Target, an MPN domain-containing protein from Alphaproteobacteria: MHRPILSSWTALLDYCRSVMQFEKHEQFRVLFLDRKNRLIADEVLGKGTIDRAPVYPREIIKRTLDLGAAAIILTHNHPSGDPTPSRSDIEMTQKIIQAAKAINISVHDHLIIGRNDIVSFKSLGLM

Starting binder, a 123-residue nanobody (VHH): QVQLVESGGGLVQAGGSLRLSCAASGRTFSIFIMAWFRQAPGKEREFVAAVLRNGVAFYADSVKGRFTISRDNAKNTVFLQMNSLKPEDTAVYYCAAAGPNSNYRDPNQMDYWGQGTQVTVSS

Backbone model:
């Protein structure tokens, strides 16, 4: 099976839109990448109802190691359509980055998918 | 076009407080990251505080715990409450706005700037 190469900002955003833009429930989705930024796996690791989905850095790290990924991209949608990060989003992202750093896994970005736009933690200076 | 107008600056004794306001005009205030920067004579403009459209705020280490940024999207206004002022806080304070995906600490990524308001803290 051919796996897309997420080698440009535009390609990444188009992929994220295709899989999350119209999701009605909050999902926390991790893109697992090899050293060439080829998508190894795309997994929903947190799924919410009316609140945010629970996400545990330990489980993300475990899946990253199980898949042999060199890097990850964190993504989630806000069903409200507003991609502005919450304090909880920021705190969880920092915990994941810290855990990944300890074992030499790169966290390339965290993207929040809104109805009309996407916000990047790296672009905002949150990473 | 967006126009930003600061007010509330002035002279205050060390330990005192001031509240700066920034009135914005234009149609898209509610989507912007709003920030305050300051510039002392002979120095570069430096980040003070920013607030996202949802109220999440960030502060420079030098002002954390003393300053509070807030916004009122209905009135297109941003505030900077400055408490426990020090002579080192003396500067021209600028209101700035940037798109929602801009680095809030980087003055070169701000799209709009106010004219500035002078804050002078006497010892």
């Amino acid at each position: 099976m051919h796996r897309p190469i997420l080698s440009s900002w535009t390609a990444l955003l188009d992929y994220c839109r295709s899989v999350m833009q119209f999701e009605k429930h909050e999902q926390f989705r991790v893109l697992f990448l090899d050293r060439k930024n080829r998508l190894i796996a795309d997994e929903v690791l947190g799924k919410g109802t009316i609140d945010r989905a629970p996400v545990y850095p330990r489980e993300i790290i475990k899946r990253t190691l199980d898949l042999g990924a060199a890097a990850i991209i964190l993504t989630h949608n806000h069903p409200s359509g507003d991609p502005t990060p919450s304090r909880s989003d920021i705190e969880m992202t920092q915990k994941i980055i810290q855990a990944a750093k300890a074992i030499n896994i790169s966290v390339h970005d965290h993207l929040i998918i809104g109805r009309n736009d996407i916000v990047s933690f790296k672009s905002l200076g949150l990473m | 076009q967006v126009q930003l107008v600061e007010s509330g600056g002035g002279l205050v004794q060390a330990g005192g407080s001031l509240r700066l306001s920034c009135a914005a005009s234009g149609r898209t205030f509610s989507i912007f990251i709003m920030a305050w920067f300051r510039q002392a004579p002979g120095k570069e403009r430096e980040f003070v505080a920013a607030v996202l459209r949802n109220g999440v705020a960030f502060y420079a280490d030098s002002v954390k715990g003393r300053f509070t940024i807030s916004r009122d999207n209905a009135k297109n206004t941003v505030f900077l409450q400055m408490n426990s002022l020090k002579p080192e806080d003396t500067a021209v304070y600028y209101c700035a706005a940037a798109g929602p995906n801009s680095n809030y600490r980087d003055p070169n990524q701000m799209d709009y700037w106010g004219q500035g308001t002078q804050v002078t803290v006497s010892s």

The site combined two stretches of the target. One ran from a loop, Asp82 to Ser86, into a helix bearing Arg87 and Ile90. The other, Asp117 to Leu126, included a strand and a short helical turn near the C-terminus. The nanobody's CDR2 lay mainly against the first stretch and its CDR3 against the second. Numbering is sequential along each chain and follows no antibody scheme.

All structures and binding effects described here were computed, and none was measured. Each variant was made from the best design then available, termed the parent, and compared with it.

## Variant 1: Pro100Ser and Arg105Tyr

Both substitutions fell in CDR3, where Pro100 grazed target Val119 and Leu124, and Arg105 grazed target Gly125. Their predicted effect was to reduce binding greatly. No reliable bound arrangement emerged, and the parent was kept. Such slight contacts did not explain the loss. Replacing a rigid proline may have loosened the loop, but neither substitution could be blamed individually.

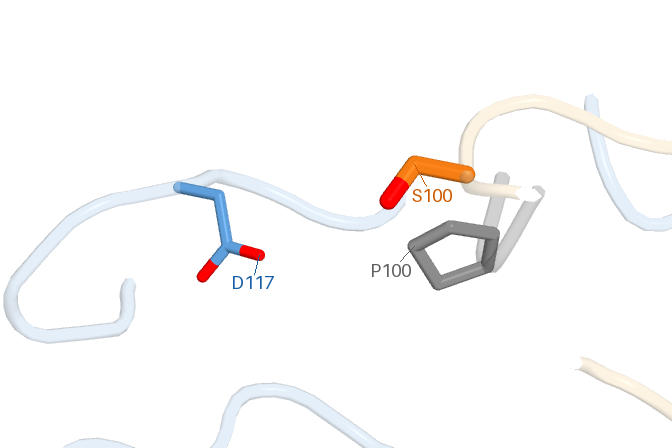
Binder Pro100Ser beside target Asp117, overlaid on the parent's pose, with the old side chain gray, the new one orange and target residues blue. Dashes in these pictures mark polar contacts in a single prediction; a bond that most other predictions lack is treated as absent in the text.

## Variant 2: Asn54Gln

Asn54 of CDR2 rested against target Thr84 and hydrogen-bonded to the backbone of target Pro85. With Asn54Gln in place, predicted binding was far weaker than for the parent. The variant could not be placed on the target with confidence and was dropped. Glutamine carries the same amide one carbon farther out, which suggested that the backbone hydrogen bond depended on asparagine's exact reach.

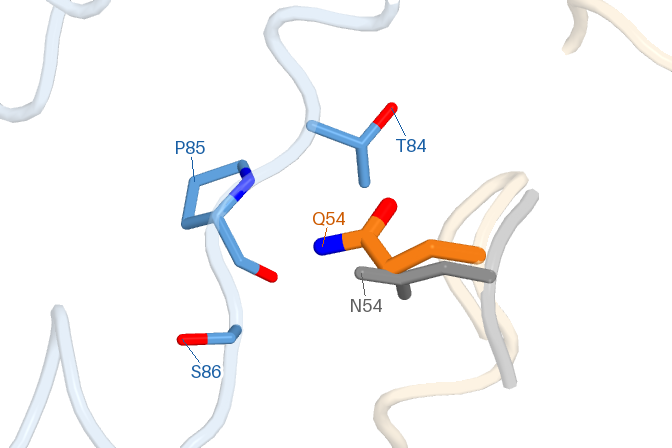
Binder Asn54Gln near target Thr84, Pro85 and Ser86, overlaid on the parent's pose.

## Variant 3: Asn103Leu

Asn103 of CDR3 shared a main-chain hydrogen bond with target Ser123 and lay against target Leu124. The Asn103Leu variant's modelled grip on the target was much looser than the parent's. It had no dependable binding geometry and was discarded. Leucine can make the same main-chain bond, so asparagine's polar side chain or backbone preferences may have helped to shape the loop.

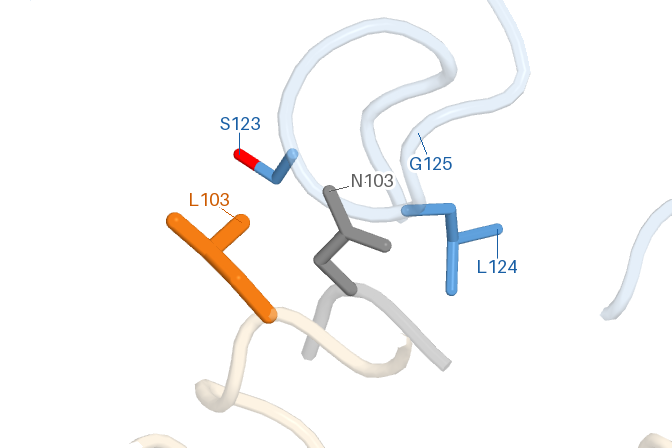
Binder Asn103Leu near target Ser123, Leu124 and Gly125, overlaid on the parent's pose.

## Variant 4: Ile33Leu and Ser102Asp

Ile33 of CDR1 brushed target Leu124, while Ser102 of CDR3 brushed target Ser123 and Leu124. The complex with this variant was predicted to hold together far less tightly than the parent's. Its arrangement was uncertain, and neither substitution was retained. Altered packing beneath the loops or the added negative charge could have been responsible, and the contacts did not distinguish between them.

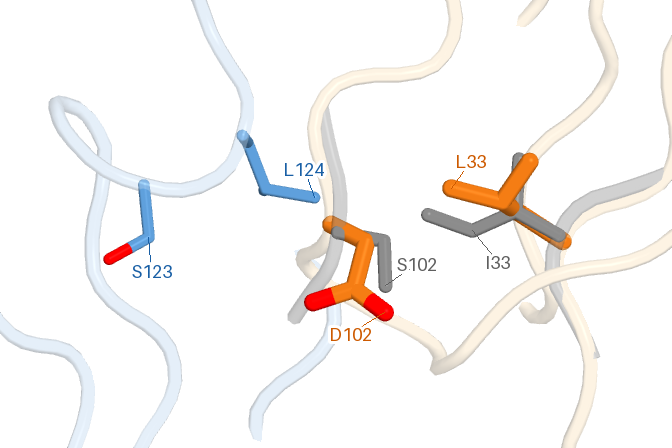
Binder Ile33Leu and Ser102Asp with target Ser123 and Leu124, overlaid on the parent's pose.

## Variant 5: Arg53Lys and Pro100Trp

Arg53 of CDR2 formed a salt bridge with target Asp82 and leaned on target Thr84. Pro100 of CDR3 lay at the fringe of target Val119 and Leu124. Predicted binding worsened sharply. No convincing complex was obtained, so the parent stood. Lysine keeps the charge but lacks arginine's forked hydrogen-bonding group, and tryptophan may have been too bulky. Either could have caused the loss.

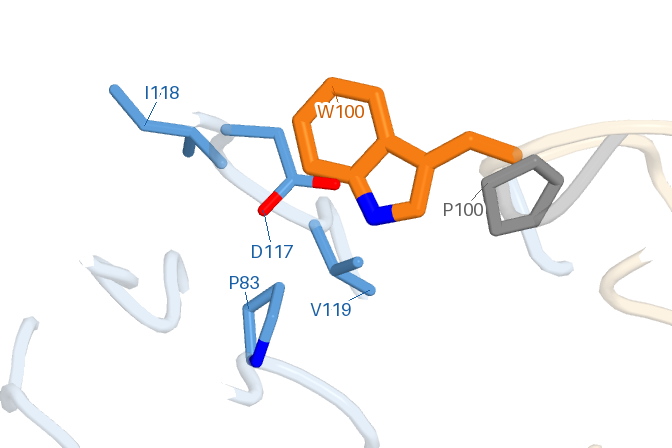
Binder Pro100Trp with target Pro83, Asp117, Ile118 and Val119, overlaid on the parent's pose.

## Variant 6: Met110Tyr

Met110, late in CDR3, made no persistent contact with the target. Modelling indicated that Met110Tyr strengthened the interface, and the variant became the parent. Tyr110 had no lasting target contact either, leaving the gain without a direct explanation. The aromatic ring may have supported CDR3 from within the nanobody.

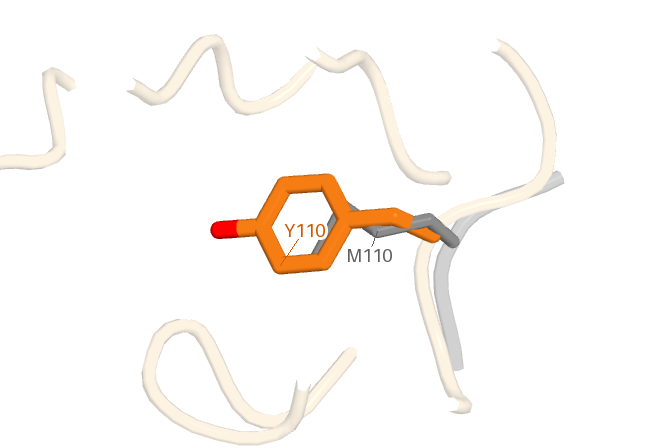
Binder Met110Tyr, with no target residue near enough to be drawn.

## Variant 7: Arg53His and Phe58Val

In CDR2, Arg53 paired with target Asp82 and touched target Thr84, while Phe58 covered target Ile90 and Leu126. Together the substitutions were predicted to reduce binding severely. The variant had no well-defined position on the target and was set aside. Histidine is shorter than arginine and mostly uncharged, and valine offers less nonpolar surface than phenylalanine. The salt bridge, the hydrophobic contact or both may therefore have suffered.

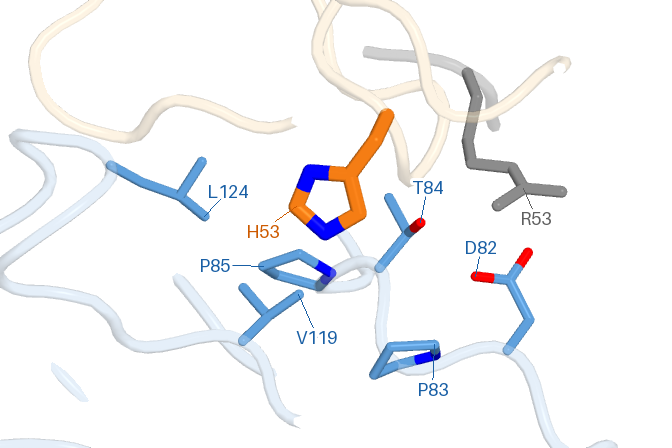
Binder Arg53His with nearby target residues including Asp82, Pro83, Thr84 and Pro85, overlaid on the parent's pose.

## Variant 8: Ser102Lys

Ser102 of CDR3 made only glancing contact with target Ser123 and Leu124. With Ser102Lys in place, computed binding was about the same as for the parent, which was kept. Lys102 touched the same two residues just as lightly. The side chain probably faced solvent, where a long, positively charged group would cost little and add little.

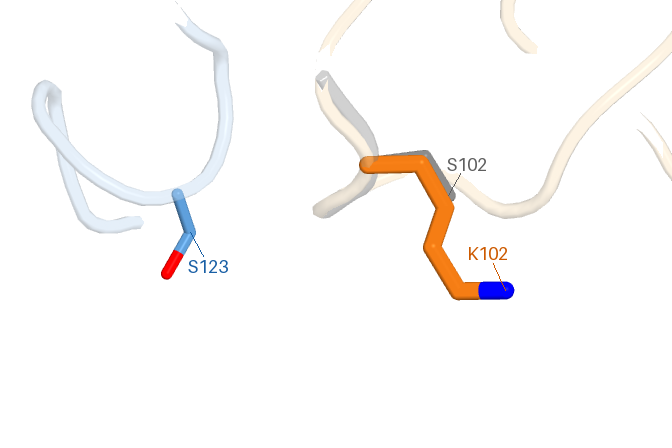
Binder Ser102Lys beside target Ser123.

## Variant 9: Asn103Phe

Asn103 of CDR3 was joined to target Ser123 by a backbone hydrogen bond and also contacted target Leu124. The Asn103Phe variant's predicted grip was looser than before, and it was not adopted. Phe103 preserved the hydrogen bond but lay against target Gly125 instead of Leu124. Together with the leucine result, this suggested that hydrophobic side chains suited the position less well than a small polar amide.

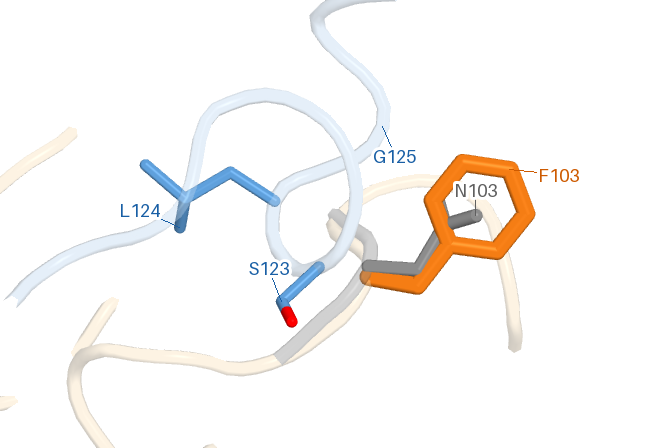
Binder Asn103Phe with target Ser123, Leu124 and Gly125.

## Variant 10: Leu52Phe and Ser102Arg

Leu52 of CDR2 contacted only Thr84 on the target, and Ser102 of CDR3 skimmed target Ser123 and Leu124. The modelled complex was tighter than the parent's, and both substitutions were carried forward.

Phe52 reached target Thr84, Pro85, Leu124 and Leu126, bridging the two stretches of the site, and binder Asn101 gained a contact with target Val119. Arg102 remained as peripheral as serine had been. The ring's wider nonpolar packing was a plausible source of the gain, although neither substitution was tested alone.

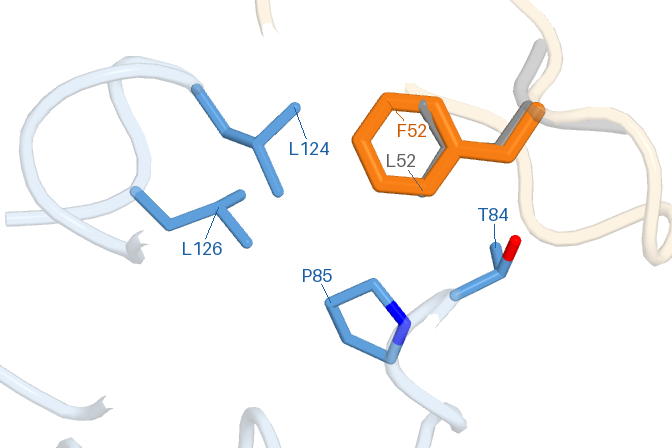
Binder Leu52Phe with target Thr84, Pro85, Leu124 and Leu126.

## Variant 11: Ala57Glu and Tyr104Val

Ala57 of CDR2 hydrogen-bonded through its backbone to target Arg87. Tyr104 of CDR3 shared a main-chain hydrogen bond with target Leu124 and rested on target Leu126. Predicted binding worsened greatly, and the pair was rejected.

Glu57 formed a salt bridge with Arg87 in place of the backbone bond. Val104 kept its main-chain bond but lost Leu126. Binder Arg105 gained packing and a hydrogen bond at target Gly125, while binder Phe52, Arg53 and Asn101 lost their packing with target Pro85, Thr84 and Val119, respectively. The new polar contacts apparently could not offset this widespread loss, though the share of each substitution was unknown.

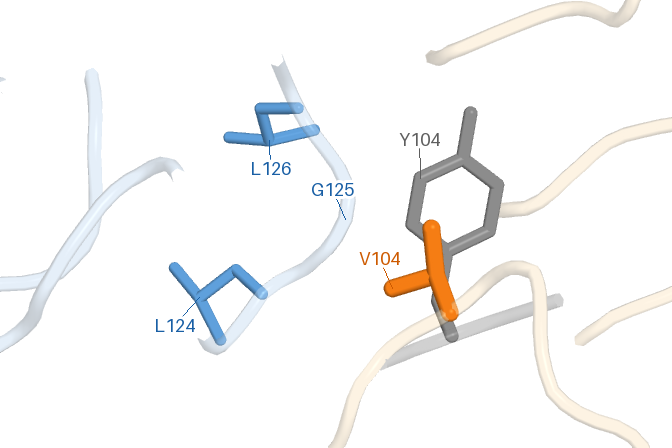
Binder Tyr104Val with target Leu124, Gly125 and Leu126.

## Variant 12: Val56Ile

Val56 of CDR2 sat against target Ser86. In the model, Val56Ile weakened the interface, so valine was retained. Ile56 touched target Arg87 and Ile90 as well as Ser86, and the contacts alone did not account for the decline. The extra methyl group may have crowded the start of the target helix.

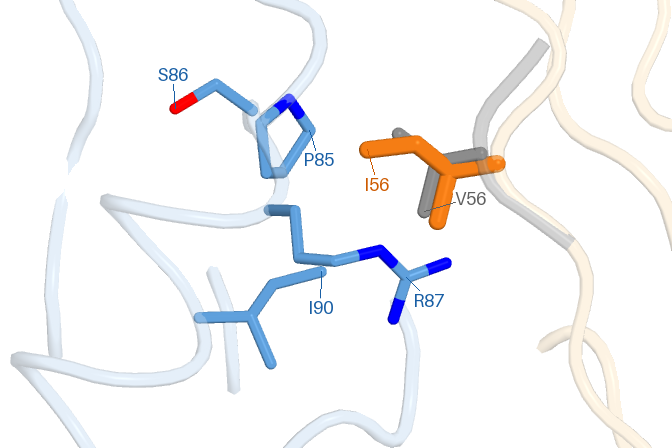
Binder Val56Ile with target Pro85, Ser86, Arg87 and Ile90.

## Variant 13: Phe52Trp

Phe52 of CDR2 nestled among target Thr84, Pro85, Leu124 and Leu126. The predicted effect of Phe52Trp was to reduce binding, and phenylalanine stayed.

Trp52 kept all these partners and added target Ile90. Elsewhere, binder Phe32 met target Thr84 and binder Asn101 hydrogen-bonded to the backbone of target Ile118, but binder Arg53 lost its packing on Thr84. The larger ring may have overfilled a space that phenylalanine fitted, shifting its neighbors.

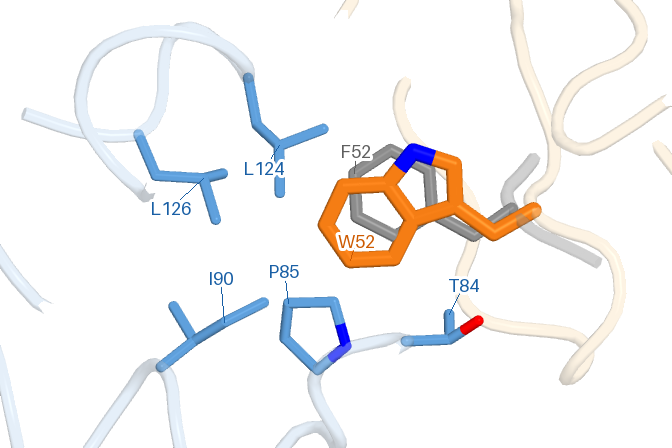
Binder Phe52Trp with target Thr84, Pro85, Ile90, Leu124 and Leu126.

## Variant 14: Ile33Asp and Tyr104Arg

Ile33 of CDR1 lightly touched target Leu124. Tyr104 of CDR3 bonded to the backbone of that residue and lay over target Leu126. With both substitutions in place, predicted binding was far weaker than for the parent. No trustworthy pose was found, and the variant was abandoned. Each substitution put a charge beside the target's leucines, where shedding water would probably be costly, but their effects were not separated.

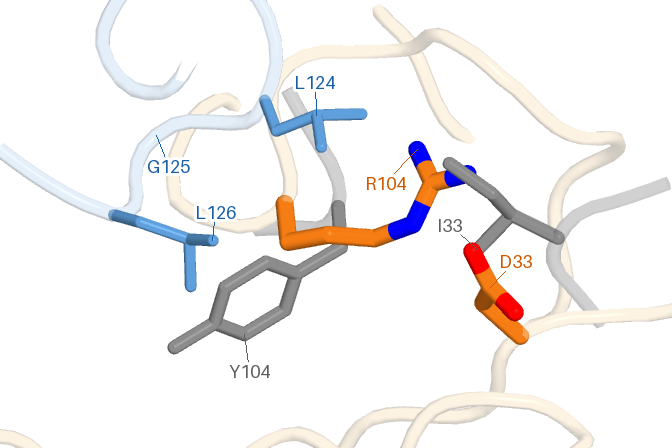
Binder Ile33Asp and Tyr104Arg with target Leu124, Gly125 and Leu126, overlaid on the parent's pose.

## Variant 15: Asn101Asp

Asn101 of CDR3 contacted target Val119 and hydrogen-bonded to the backbone of target Ser120. The Asn101Asp variant's computed grip was much looser than before. Its placement on the target was unresolved, and the parent was kept. Aspartate matches asparagine in size but is charged and cannot donate a side-chain hydrogen bond. The exposed edge of the target strand probably required a neutral donor.

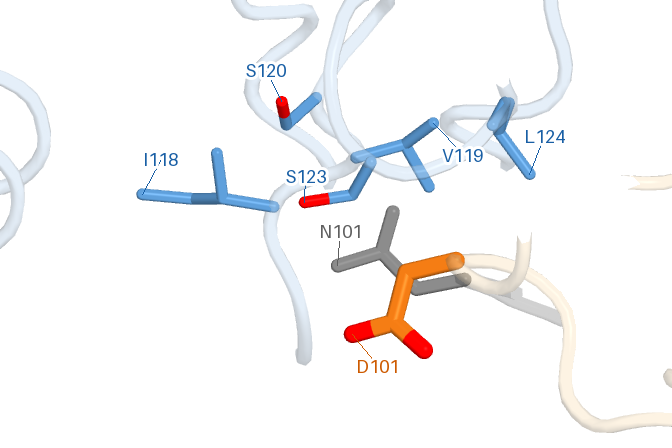
Binder Asn101Asp with target Ile118, Val119, Ser120, Ser123 and Leu124, overlaid on the parent's pose.

## Variant 16: Pro100Ile

Pro100 of CDR3 had only marginal contact with target Val119 and Leu124. The Pro100Ile complex was predicted to be tighter than the parent's, and the substitution was adopted.

Ile100 packed against target Asp117 and Val119, and binder Phe32 settled onto target Thr84, Val119 and Leu124. Binder Arg53 and Asn101 gave up their packing on Thr84 and Val119, respectively. Proline itself was thus dispensable. A medium-sized hydrophobic side chain seemed to suit the strand, consistent with the earlier serine and tryptophan results, although each of those involved a second substitution.

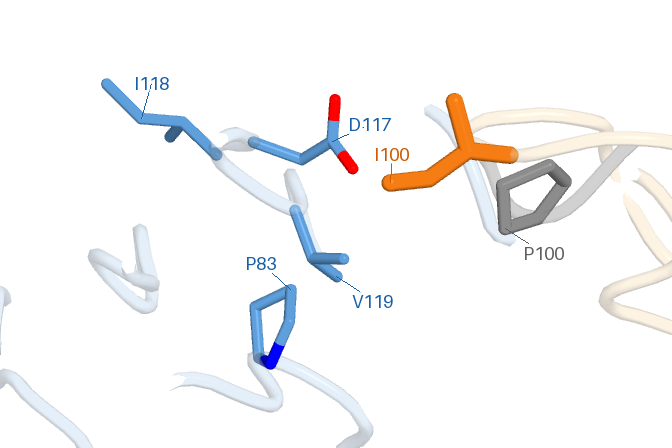
Binder Pro100Ile with target Pro83, Asp117, Ile118 and Val119.

## The resulting design and what the site favored

The best design carried Leu52Phe, Pro100Ile, Ser102Arg and Met110Tyr. Its interface was modelled with confidence, and its predicted binding far exceeded that of the starting nanobody.

Final sequence: QVQLVESGGGLVQAGGSLRLSCAASGRTFSIFIMAWFRQAPGKEREFVAAVFRNGVAFYADSVKGRFTISRDNAKNTVFLQMNSLKPEDTAVYYCAAAGINRNYRDPNQYDYWGQGTQVTVSS

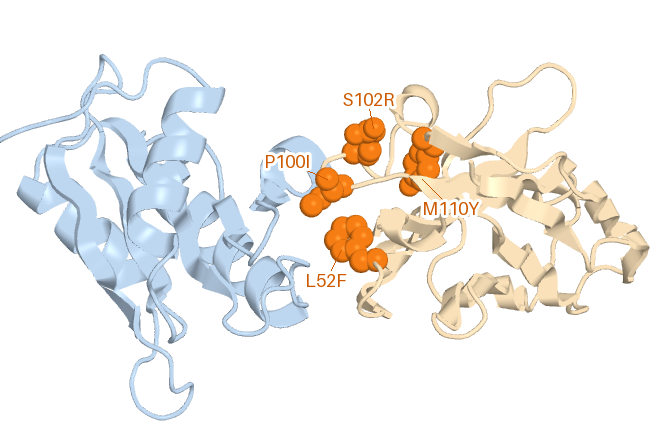
The whole final complex, with the target pale blue, the binder pale orange and the side chains that differ from the start as orange spheres.

The predictions favored a closely fitted nonpolar center. Binder Phe52 spanned target Thr84, Pro85, Leu124 and Leu126, while binder Phe32 and Ile100 covered target Val119. Binder Phe58 and Tyr104 flanked target Leu126, and every variant that replaced either ring fared badly, though always alongside another substitution.

Around this center, the models favored precise polar contacts. Binder Asn54 and Asn101 offered short, neutral amides to the target backbone at Pro85 and at Ile118 and Ser120, respectively. Binder Arg53 paired with target Asp82, and the main chain of binder Asn103 and Tyr104 bonded to that of target Ser123 and Leu124. Binder position 102 tolerated a positive charge, and tyrosine was preferred to methionine at 110 despite lacking steady target contact.

The predictions argued against lengthening binder Asn54, making Asn101 acidic, or placing leucine or phenylalanine at 103. They also disfavored tryptophan at 52 and isoleucine at 56, both of which touched more of the target yet lowered predicted binding.